# Mutating an antibody Fv against an acyl carrier protein

The starting design is an antibody Fv whose VH and VL loops rest against a largely helical, acidic face of an acyl carrier protein from Eubacteriales. Nothing here has been measured: every structure and outcome comes from computation.

Target: MFEAIKRILVEDMQVKPEDVTLEAELVNDLGINSLELADLILMCEEKFGIEIKDEDIHKFITVGDVVTYLTEQGVSLDSIKD

Starting design: VH: EVQLVESGGGLVQPGRSLKLSCLASGSTSRIKLMKWIRQAPGKGLEWVASIRRRRDRAYYADTVKGRFTISRDNARNTLYLQMTSLRSEDTALYYCAAYEILKGRELREFWGPGTVVTVSS VL: EIVLTQSPTTMAASPGEKVTLNCLASSSVIDLTWYQQKSGASPKLWIYGTSNLASGVPNRFSGSGSGTSYSLAISSMEAEDVATYYCLHSQFGFPGTFGAGTKLELK

Computed backbone of the complex, before any changes:
């Protein structure tokens, strides 16, 4: 799961690979703005075939929070795309 | 380049319905979200509704919930706003807008010229 | 619901003057978007993510702020900068709240 999220951040959002850690904050550490955060949510929904609840967006502070959320939603490893 | 052109505005009586259209042309494959924004004469901007490219998930301002429906037809590159139970306070210039994010994290947003809706008895 | 309060409502500036427009949010937001609208025209995306200039925006414009307090600045006023400027916060396609706008005029 972490590697899939890292790939999105690096390839689609131009985040430096060395900056992507589970502890890295999306906004404060990776510099993701509110519209890019919206785009990240859409890409995750598309790649993993899920619906991310709008009220859950506030939970996405770190990369680890995104990984945890997707794992808790029961995302199958078969649905993960590189 | 994306170009947006709205149509379907007009003069209608309170309580009636109108359907607005917004035709998108150009390189539309990168569009992430489309939206309607309105501006009453001499007033500021008010967001009305948005729709995500994927799943047609729609969002509405409280002032229009239950009365307006946003939708789109990807095959025709057209965004719609179905307006019902129109009120005088819905009188405005209605803009269609869309945004995309390019490589290098550049954000682009495109707006149409708008279509005028007048709700008056 | 987050309310954006723009100040001043109207501002006049002479060519070459520094201009600062303010936007105050009723509660903390991630960042702020600014739009420029000239009379008779559609709004244009001007600044996004608090400080990123949209394509074609002159370098004399800048954006700053955090939490609840944000600003748009023009280092040297030019006649072409006459417009109404709106701030906006938006969350992932949700209803965005626009400020009421600041009308910038040439003195």
């Amino acid at each position: 799961m972490f590697e899939a999220i890292k790939r999105i951040l690096v390839e689609d959002m131009q985040v430096k690979p060395e900056d992507v850690t589970l502890e890295a904050e999306l906004v404060n550490d990776l510099g993701i703005n509110s519209l890019e955060l919206a785009d990240l949510i859409l890409m995750c929904e598309e790649k993993f075939g899920i619906e991310i609840k709008d009220e859950d967006i506030h939970k996405f502070i770190t990369v680890g929070d995104v990984v945890t959320y997707l794992t808790e939603q029961g995302v199958s490893l078969d649905s993960i795309k590189d | 380049e994306v170009q947006l052109v709205e149509s379907g505005g007009g003069l209608v009586q309170p309580g009636r319905s109108l359907k607005l259209s917004c035709l998108a042309s150009g390189s539309t494959s990168r569009i992430k979200l489309m939206k309607w924004i309105r501006q009453a004469p001499g007033k500021g901007l008010e967001w009305v509704a948005s729709i995500r490219r994927r799943r047609d998930r729609a969002y509405y301002a409280d002032t229009v919930k239950g009365r307006f429906t946003i939708s789109r037809d990807n095959a025709r590159n057209t965004l719609y706003l179905q307006m019902t139970s129109l009120r005088s306070e819905d009188t405005a210039l209605y803009y269609c807008a869309a945004y995309e994010i390019l490589k290098g994290r550049e954000l682009r947003e495109f707006w149409g010229p708008g279509t005028v809706v007048t709700v008056s008895s | 619901e987050i309310v954006l309060t723009q100040s001043p409502t109207t501002m006049a500036a002479s060519p070459g003057e520094k201009v600062t427009l303010n936007c105050l949010a009723s509660s903390s937001v991630i960042d702020l978007t600014w739009y420029q609208q000239k009379s008779g025209a559609s709004p244009k995306l001007w600044i996004y993510g608090t400080s990123n200039l949209a394509s074609g925006v002159p370098n004399r414009f800048s954006g700053s702020g955090s939490g609840t307090s944000y600003s748009l600045a023009i280092s040297s006023m030019e006649a072409e900068d006459v417009a109404t400027y709106y701030c906006l916060h938006s969350q992932f396609g949700f209803p965005g709240t626009f400020g009421a706008g600041t009308k910038l005029e040439l003195k």

Numbering is sequential along each chain. Binder residues carry VH or VL, and residues without a prefix are the target's.

VH Lys32, VH Arg52, VH Arg57 and VH Arg105 form salt bridges with the target's acids. VH Leu107 lies against Leu35, VL Asp31 hydrogen-bonds to Ser34, and VL Phe92 covers Ala38, Ile41 and Ile57. Each round mutates the parent sequence, the best design so far.

## Round 1: VH Lys103Pro

What does a proline do in CDR-H3? Predicted binding stays about the same, and so the parent sequence stands. The lysine has no steady contact and the proline only grazes Gln14, so little seems to be at stake.

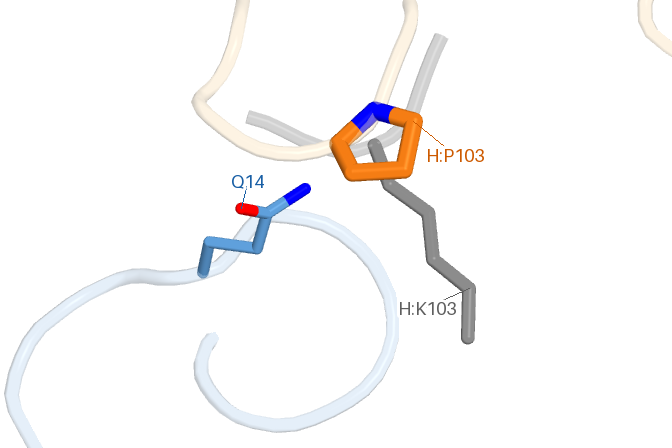
VH Lys103Pro beside Gln14, with the old side chain gray, the new one orange and target residues blue. Dashes in these pictures mark polar contacts in a single prediction; the description keeps to bonds found in a majority of the models.

## Round 2: VH Arg52Tyr, VH Ala58Thr, VL Leu32Ile

How does an aromatic ring in CDR-H2 fare alongside two modest swaps? The set is predicted to boost binding and becomes the parent sequence. VH Arg52 lay against Leu42 and paired with Glu45; the tyrosine gives up that salt bridge but covers both Ala38 and Leu42, a nonpolar surface that plausibly suits a ring. VH 58 and VL 32 make no steady contact before or after, though indirect contributions cannot be excluded.

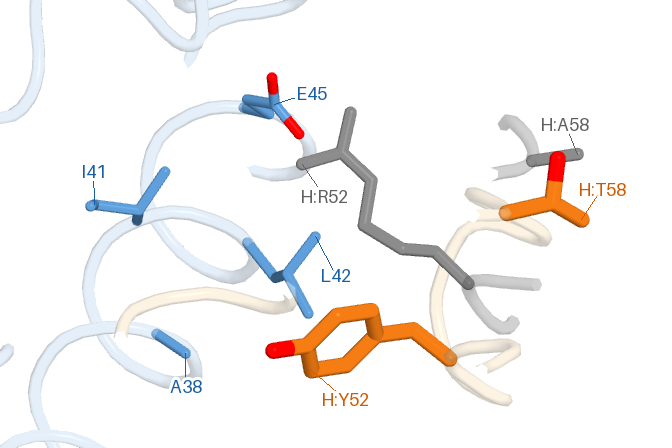
VH Arg52Tyr and VH Ala58Thr, with Ala38, Ile41, Leu42 and Glu45.

## Round 3: VH Arg54Lys, VH Gly104Gln, VL Phe92Tyr

Do changes spread across three loops add up? Predicted binding hardly moves, and none is kept. VH Lys54 retains the arginine's salt bridge to Glu46 but leaves Leu42. VH Gln104 loses the glycine's backbone hydrogen bond to Gln14. The more polar VL Tyr92 shifts from Ala38 and Ile41 to Leu37 and His58, still touching Ile57. Gains and losses may cancel.

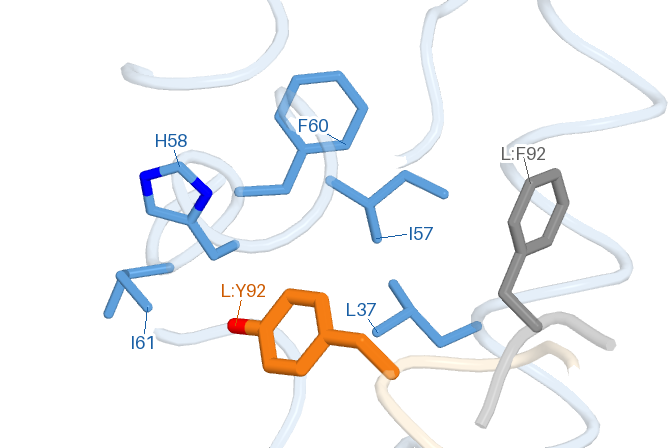
VL Phe92Tyr, with the old binder laid onto the new pose, near Leu37, Ile57 and His58.

## Round 4: VH Arg57Tyr

Can tyrosine stand in for this CDR-H2 arginine? The mutation is predicted to diminish binding and is dropped. The arginine bridges Glu45 and Asp54 and hydrogen-bonds to the Ile52 backbone, whereas the tyrosine simply rests on Leu42. VH Lys32 also loses Asp39. A neutral ring appears to be a poor substitute for positive charge between these acids.

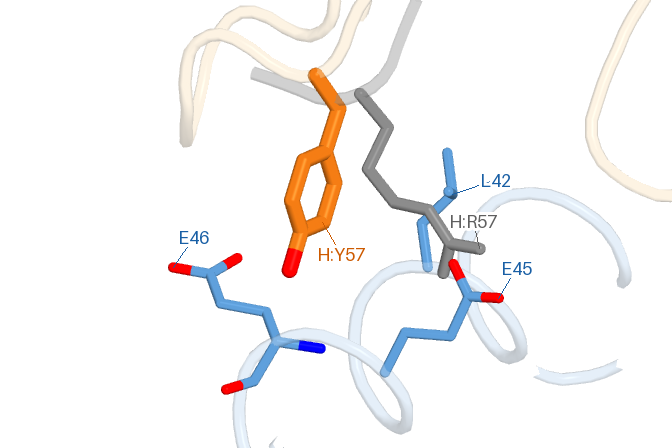
VH Arg57Tyr, with the old binder laid onto the new pose, near Leu42, Glu45 and Glu46.

## Round 5: VH Arg57Leu, VL Asp31Glu, VL Phe94Thr

What follows when CDR-H2, CDR-L1 and CDR-L3 change together? Binding is predicted to diminish sharply, so the parent sequence stays. The complex cannot be modelled with confidence, leaving only the old contacts as clues. Leucine cannot make the salt bridges of VH Arg57, and a longer acid might disturb the hydrogen bonds from VL Asp31 to Ser34. VL Phe94 only brushed Asp54.

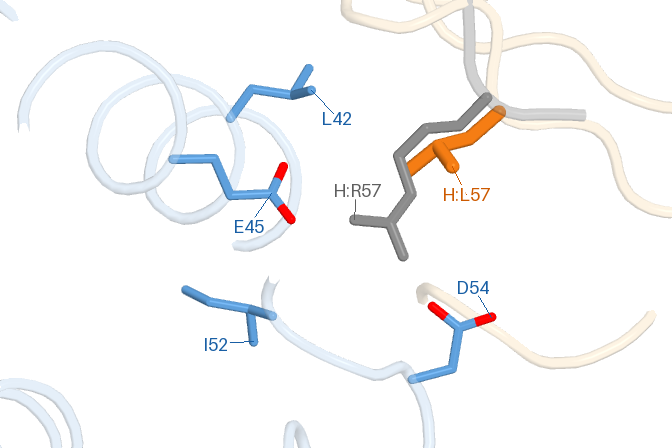
VH Arg57Leu, with Leu42, Glu45, Ile52 and Asp54.

## Round 6: VH Arg54Lys, VH Arg55Leu, VH Arg57Glu, VH Tyr59Met

How does a less positive CDR-H2 perform? It is predicted to diminish binding and is set aside. VH Glu57 puts negative charge near Glu45, probably replacing attraction with repulsion. VH Met59 loses the tyrosine's hydrogen bond to Asp54, and VH Leu55 slips back from Glu45, while VH Lys54 still pairs with Glu46. The cost may be shared.

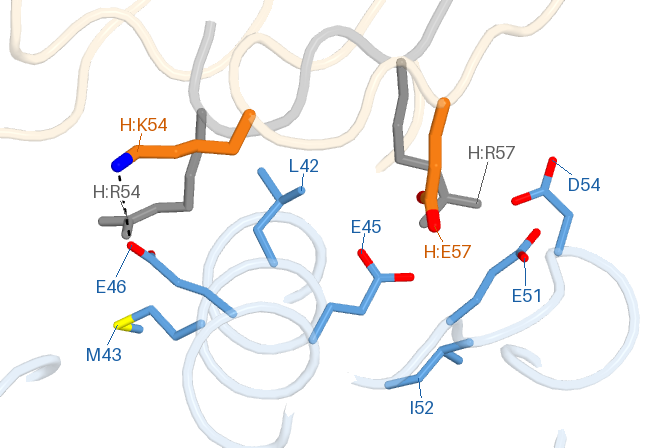
VH Arg57Glu and VH Arg54Lys, with target residues including Glu45, Glu46 and Asp54.

## Round 7: VH Tyr99Ser

What if a large side chain at the base of CDR-H3 shrinks? Serine is predicted to boost binding and joins the parent sequence. The tyrosine packed against Leu35, which the serine scarcely reaches. However, VH Leu33 and VH Ile101 now meet Leu35, and the VH Leu102 backbone hydrogen-bonds to Gln14. The ring may have been keeping its neighbors from settling onto the target.

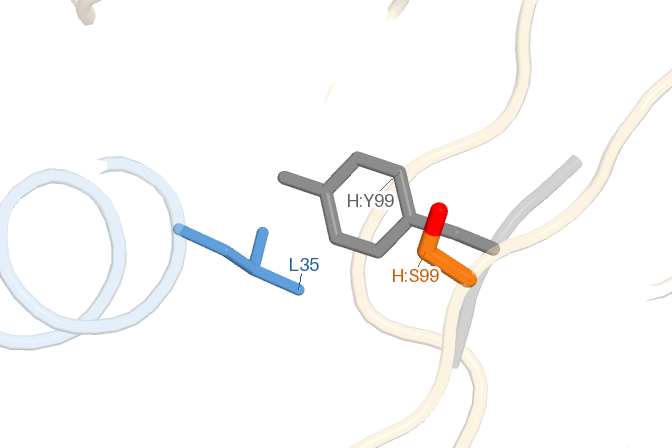
VH Tyr99Ser beside Leu35.

## Round 8: VH Tyr52Ala, VH Arg54Asp, VH Tyr59Leu, VH Gly104Phe

What comes of trimming CDR-H2 while adding bulk to CDR-H3? The combination is predicted to diminish binding greatly and is discarded. VH Arg54 paired with Asp39 and Glu46; aspartate, likely repelled there, makes no steady contact. VH Ala52 keeps Leu42 but loses Ala38, and VH Leu59 cannot hydrogen-bond to Asp54. VH Phe104 preserves the backbone bond to Gln14, so suspicion falls mainly on CDR-H2.

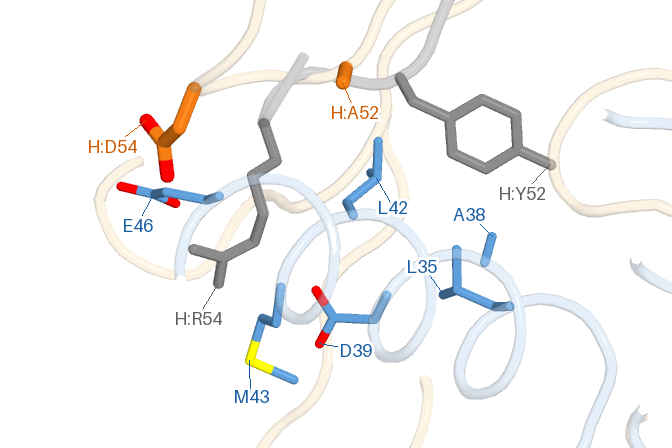
VH Arg54Asp and VH Tyr52Ala, with target residues including Ala38, Asp39, Leu42 and Glu46.

## Round 9: VH Arg55Gly, VL Ser90Asp, VL Phe92Leu, VL Phe94Thr

How does a remodelled CDR-L3 combine with a glycine in CDR-H2? Together they are predicted to boost binding, and all four are carried forward. VH Gly55 gives up the arginine's contacts with Leu42 and Glu45, but VH Arg53 now pairs with Asp39 and Glu46, perhaps because the loop can rearrange. VL Asp90 forms a backbone hydrogen bond to Ser34, which the serine only skimmed. VL Leu92 still covers Ala38, Ile41 and Ile57, while VL 94 remains out of steady contact. No single mutation can be credited.

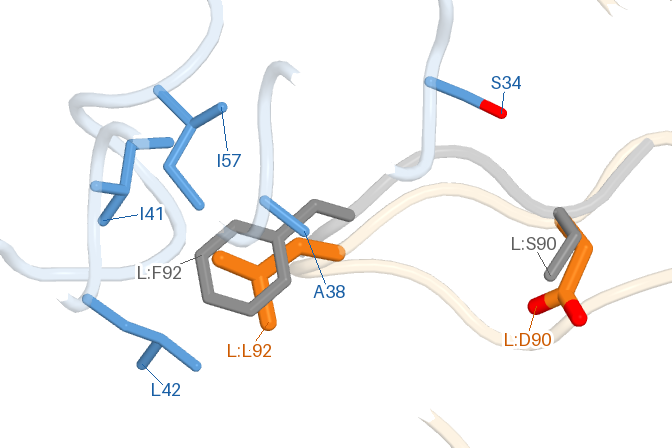
VL Phe92Leu and VL Ser90Asp, with Ser34, Ala38, Ile41, Leu42 and Ile57.

## Round 10: VL Leu92Pro

Does proline suit CDR-L3? With predicted binding essentially level, leucine stays. Proline keeps the leucine's contacts and adds Ser34 and Leu37, but VL Asp90 loses its backbone bond to Ser34, possibly offsetting the extra packing.

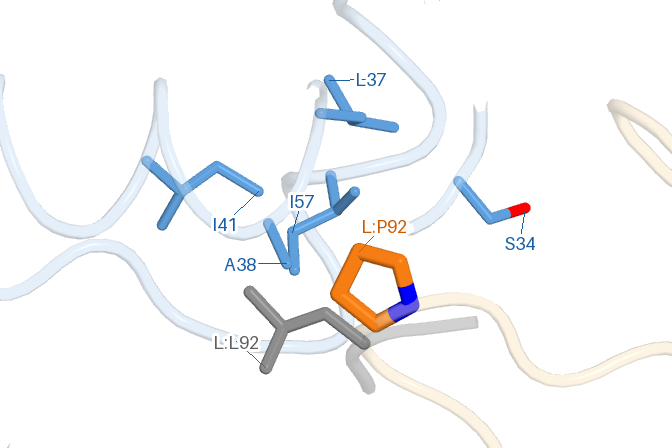
VL Leu92Pro, with Ser34, Leu37, Ala38, Ile41 and Ile57.

## Round 11: VH Tyr52Leu, VH Arg57Leu, VH Leu107Phe

How do greasier heavy-chain loops behave? They are predicted to diminish binding severely and are not adopted. VH Leu57 forfeits the bonds to Glu45, Asp54 and Ile52, and VH Leu52 touches Leu42 instead of Ala38. VH Phe107 extends beyond Leu35 to Asn33 and Glu36, but that added packing apparently cannot cover the losses.

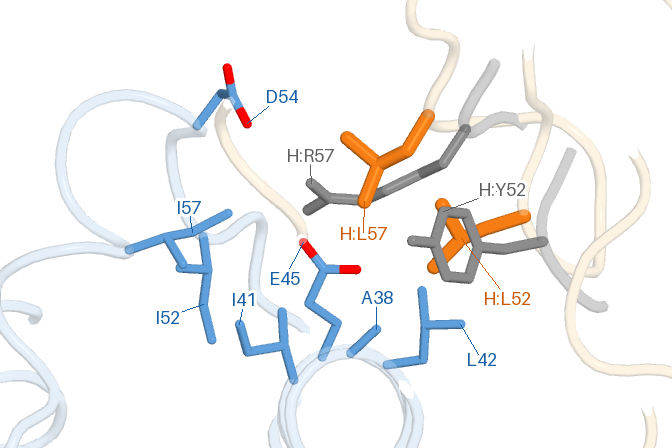
VH Arg57Leu and VH Tyr52Leu, with target residues including Ala38, Leu42, Glu45 and Asp54.

## Round 12: VH Lys103Leu

Does a nonpolar side chain matter here in CDR-H3? No real change in binding is predicted, and lysine remains. Both residues only brush Gln14, which, as with proline, suggests a peripheral position.

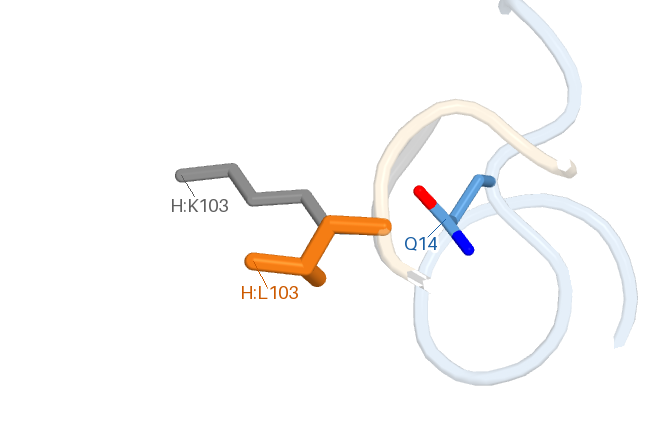
VH Lys103Leu beside Gln14.

## Round 13: VH Tyr52Arg, VH Ser99Glu, VL Leu92Phe, VL Thr94Gln

What happens when two original residues return with two new ones? The set is predicted to diminish binding drastically and is rejected. No reliable pose emerges, so contacts cannot explain the result. VH Arg52 and VL Phe92 were both accommodated earlier, and VL Thr94 had no steady partner. One suspect is VH Glu99, which could place charge beside the nonpolar Leu35.

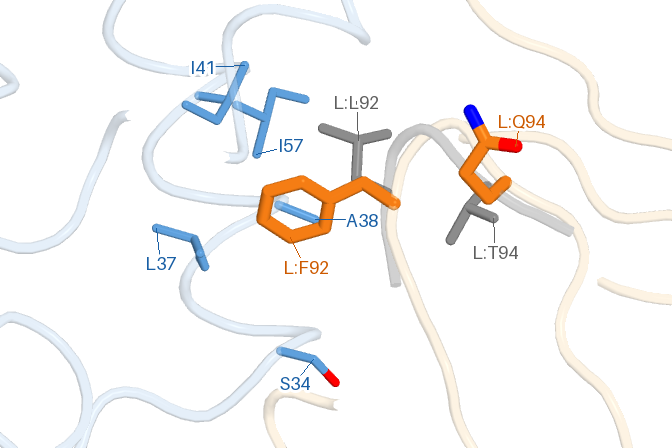
VL Leu92Phe and VL Thr94Gln, with Ser34, Leu37, Ala38, Ile41 and Ile57.

## Round 14: VH Arg54Ala, VH Leu102Gln, VL Asp31Tyr, VL Leu92Pro

How does the design respond to changes in four loops? Binding is predicted to diminish steeply, and the parent sequence is retained. VH Ala54 loses the salt bridges to Glu45 and Glu46, and VH Arg53 also lets go. VH Gln102 drops the backbone bond to Gln14. VL Tyr31 packs on Val27 and Ser34 without the aspartate's hydrogen bonds. VL Pro92 trades Ile41 for Leu37 but was tolerated alone, making the lost polar contacts the likelier cause.

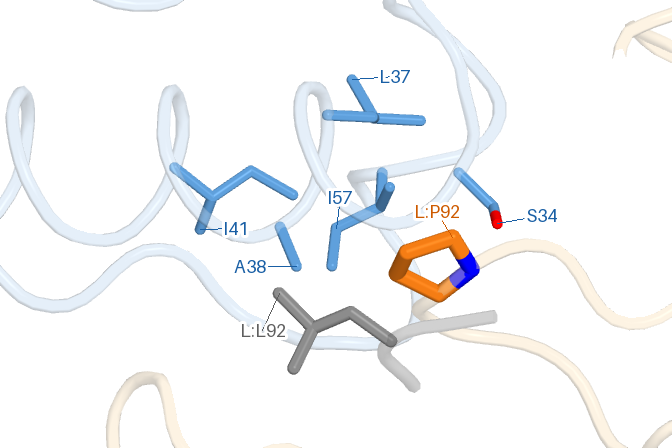
VL Leu92Pro, with Ser34, Leu37, Ala38, Ile41 and Ile57.

## Round 15: VH Arg53Val

Can valine replace this CDR-H2 arginine? Predicted binding holds steady, and the mutation is not kept. The contacts with Asp39, Leu42 and Glu46 vanish, but VH Arg54 switches from Glu45 to Asp39 and VH Tyr52 regains Leu42. The neighbors seem able to compensate.

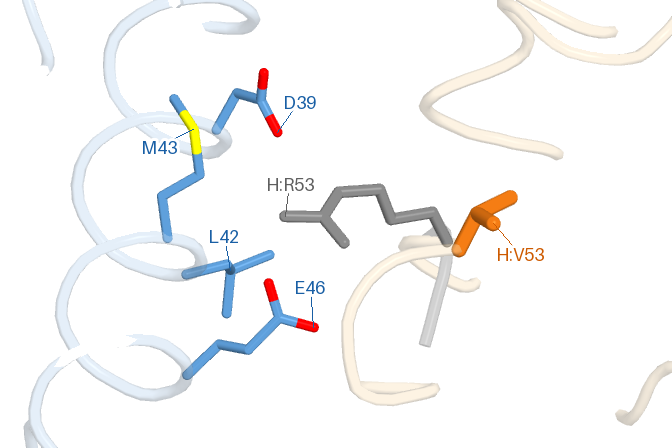
VH Arg53Val, with Asp39, Leu42, Met43 and Glu46.

## Round 16: VL Leu92Ile

Does side-chain branching matter in CDR-L3? The two isomers are predicted to bind about equally, so leucine remains. Each covers Ala38, Ile41 and Ile57, suggesting that nonpolar character counts for more than exact shape.

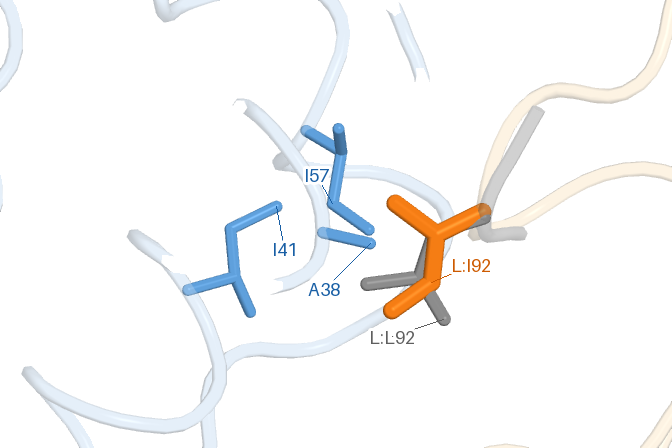
VL Leu92Ile, with Ala38, Ile41 and Ile57.

## The final design

The best design comes from round 9. It carries VH Arg52Tyr, VH Arg55Gly, VH Ala58Thr, VH Tyr99Ser, VL Leu32Ile, VL Ser90Asp, VL Phe92Leu and VL Phe94Thr. Together these are predicted to boost binding greatly over the start, with a confidently modelled interface.

Final design: VH: EVQLVESGGGLVQPGRSLKLSCLASGSTSRIKLMKWIRQAPGKGLEWVASIYRRGDRTYYADTVKGRFTISRDNARNTLYLQMTSLRSEDTALYYCAASEILKGRELREFWGPGTVVTVSS VL: EIVLTQSPTTMAASPGEKVTLNCLASSSVIDITWYQQKSGASPKLWIYGTSNLASGVPNRFSGSGSGTSYSLAISSMEAEDVATYYCLHDQLGTPGTFGAGTKLELK

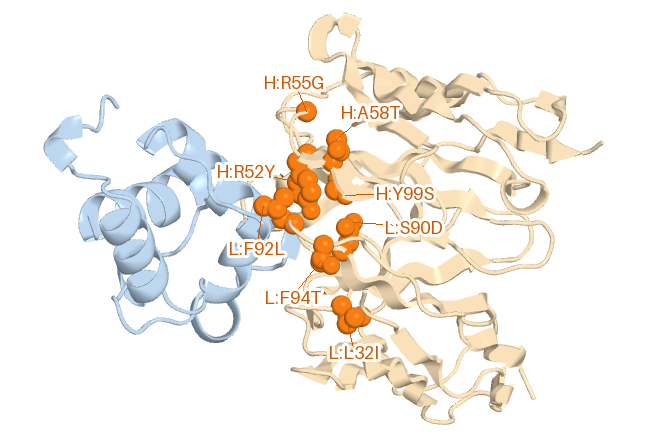
The whole final complex, with the target pale blue, the binder pale orange and side chains that differ from the start as orange spheres.

## What this target wants

The predictions favor positive charge facing Asp39, Glu45, Glu46 and Asp54, especially arginine at VH 57 and arginine or lysine at VH 54. VH Lys32 and VH Arg105 also pair with acids, while VH Arg53 is replaceable.

On the nonpolar surfaces, they favor a hydrophobic VL 92 over Ala38, Ile41 and Ile57, tyrosine at VH 52 against Ala38, and a small serine at VH 99 that seems to let aliphatic neighbors surround Leu35. Hydrogen bonds from VL Asp31 to Ser34, VH Tyr59 to Asp54 and the CDR-H3 backbone to Gln14 look worth preserving, though none is tested alone.

The predictions argue against acids or uncharged residues at VH 54 and VH 57, and against trading these polar anchors for extra hydrophobic packing.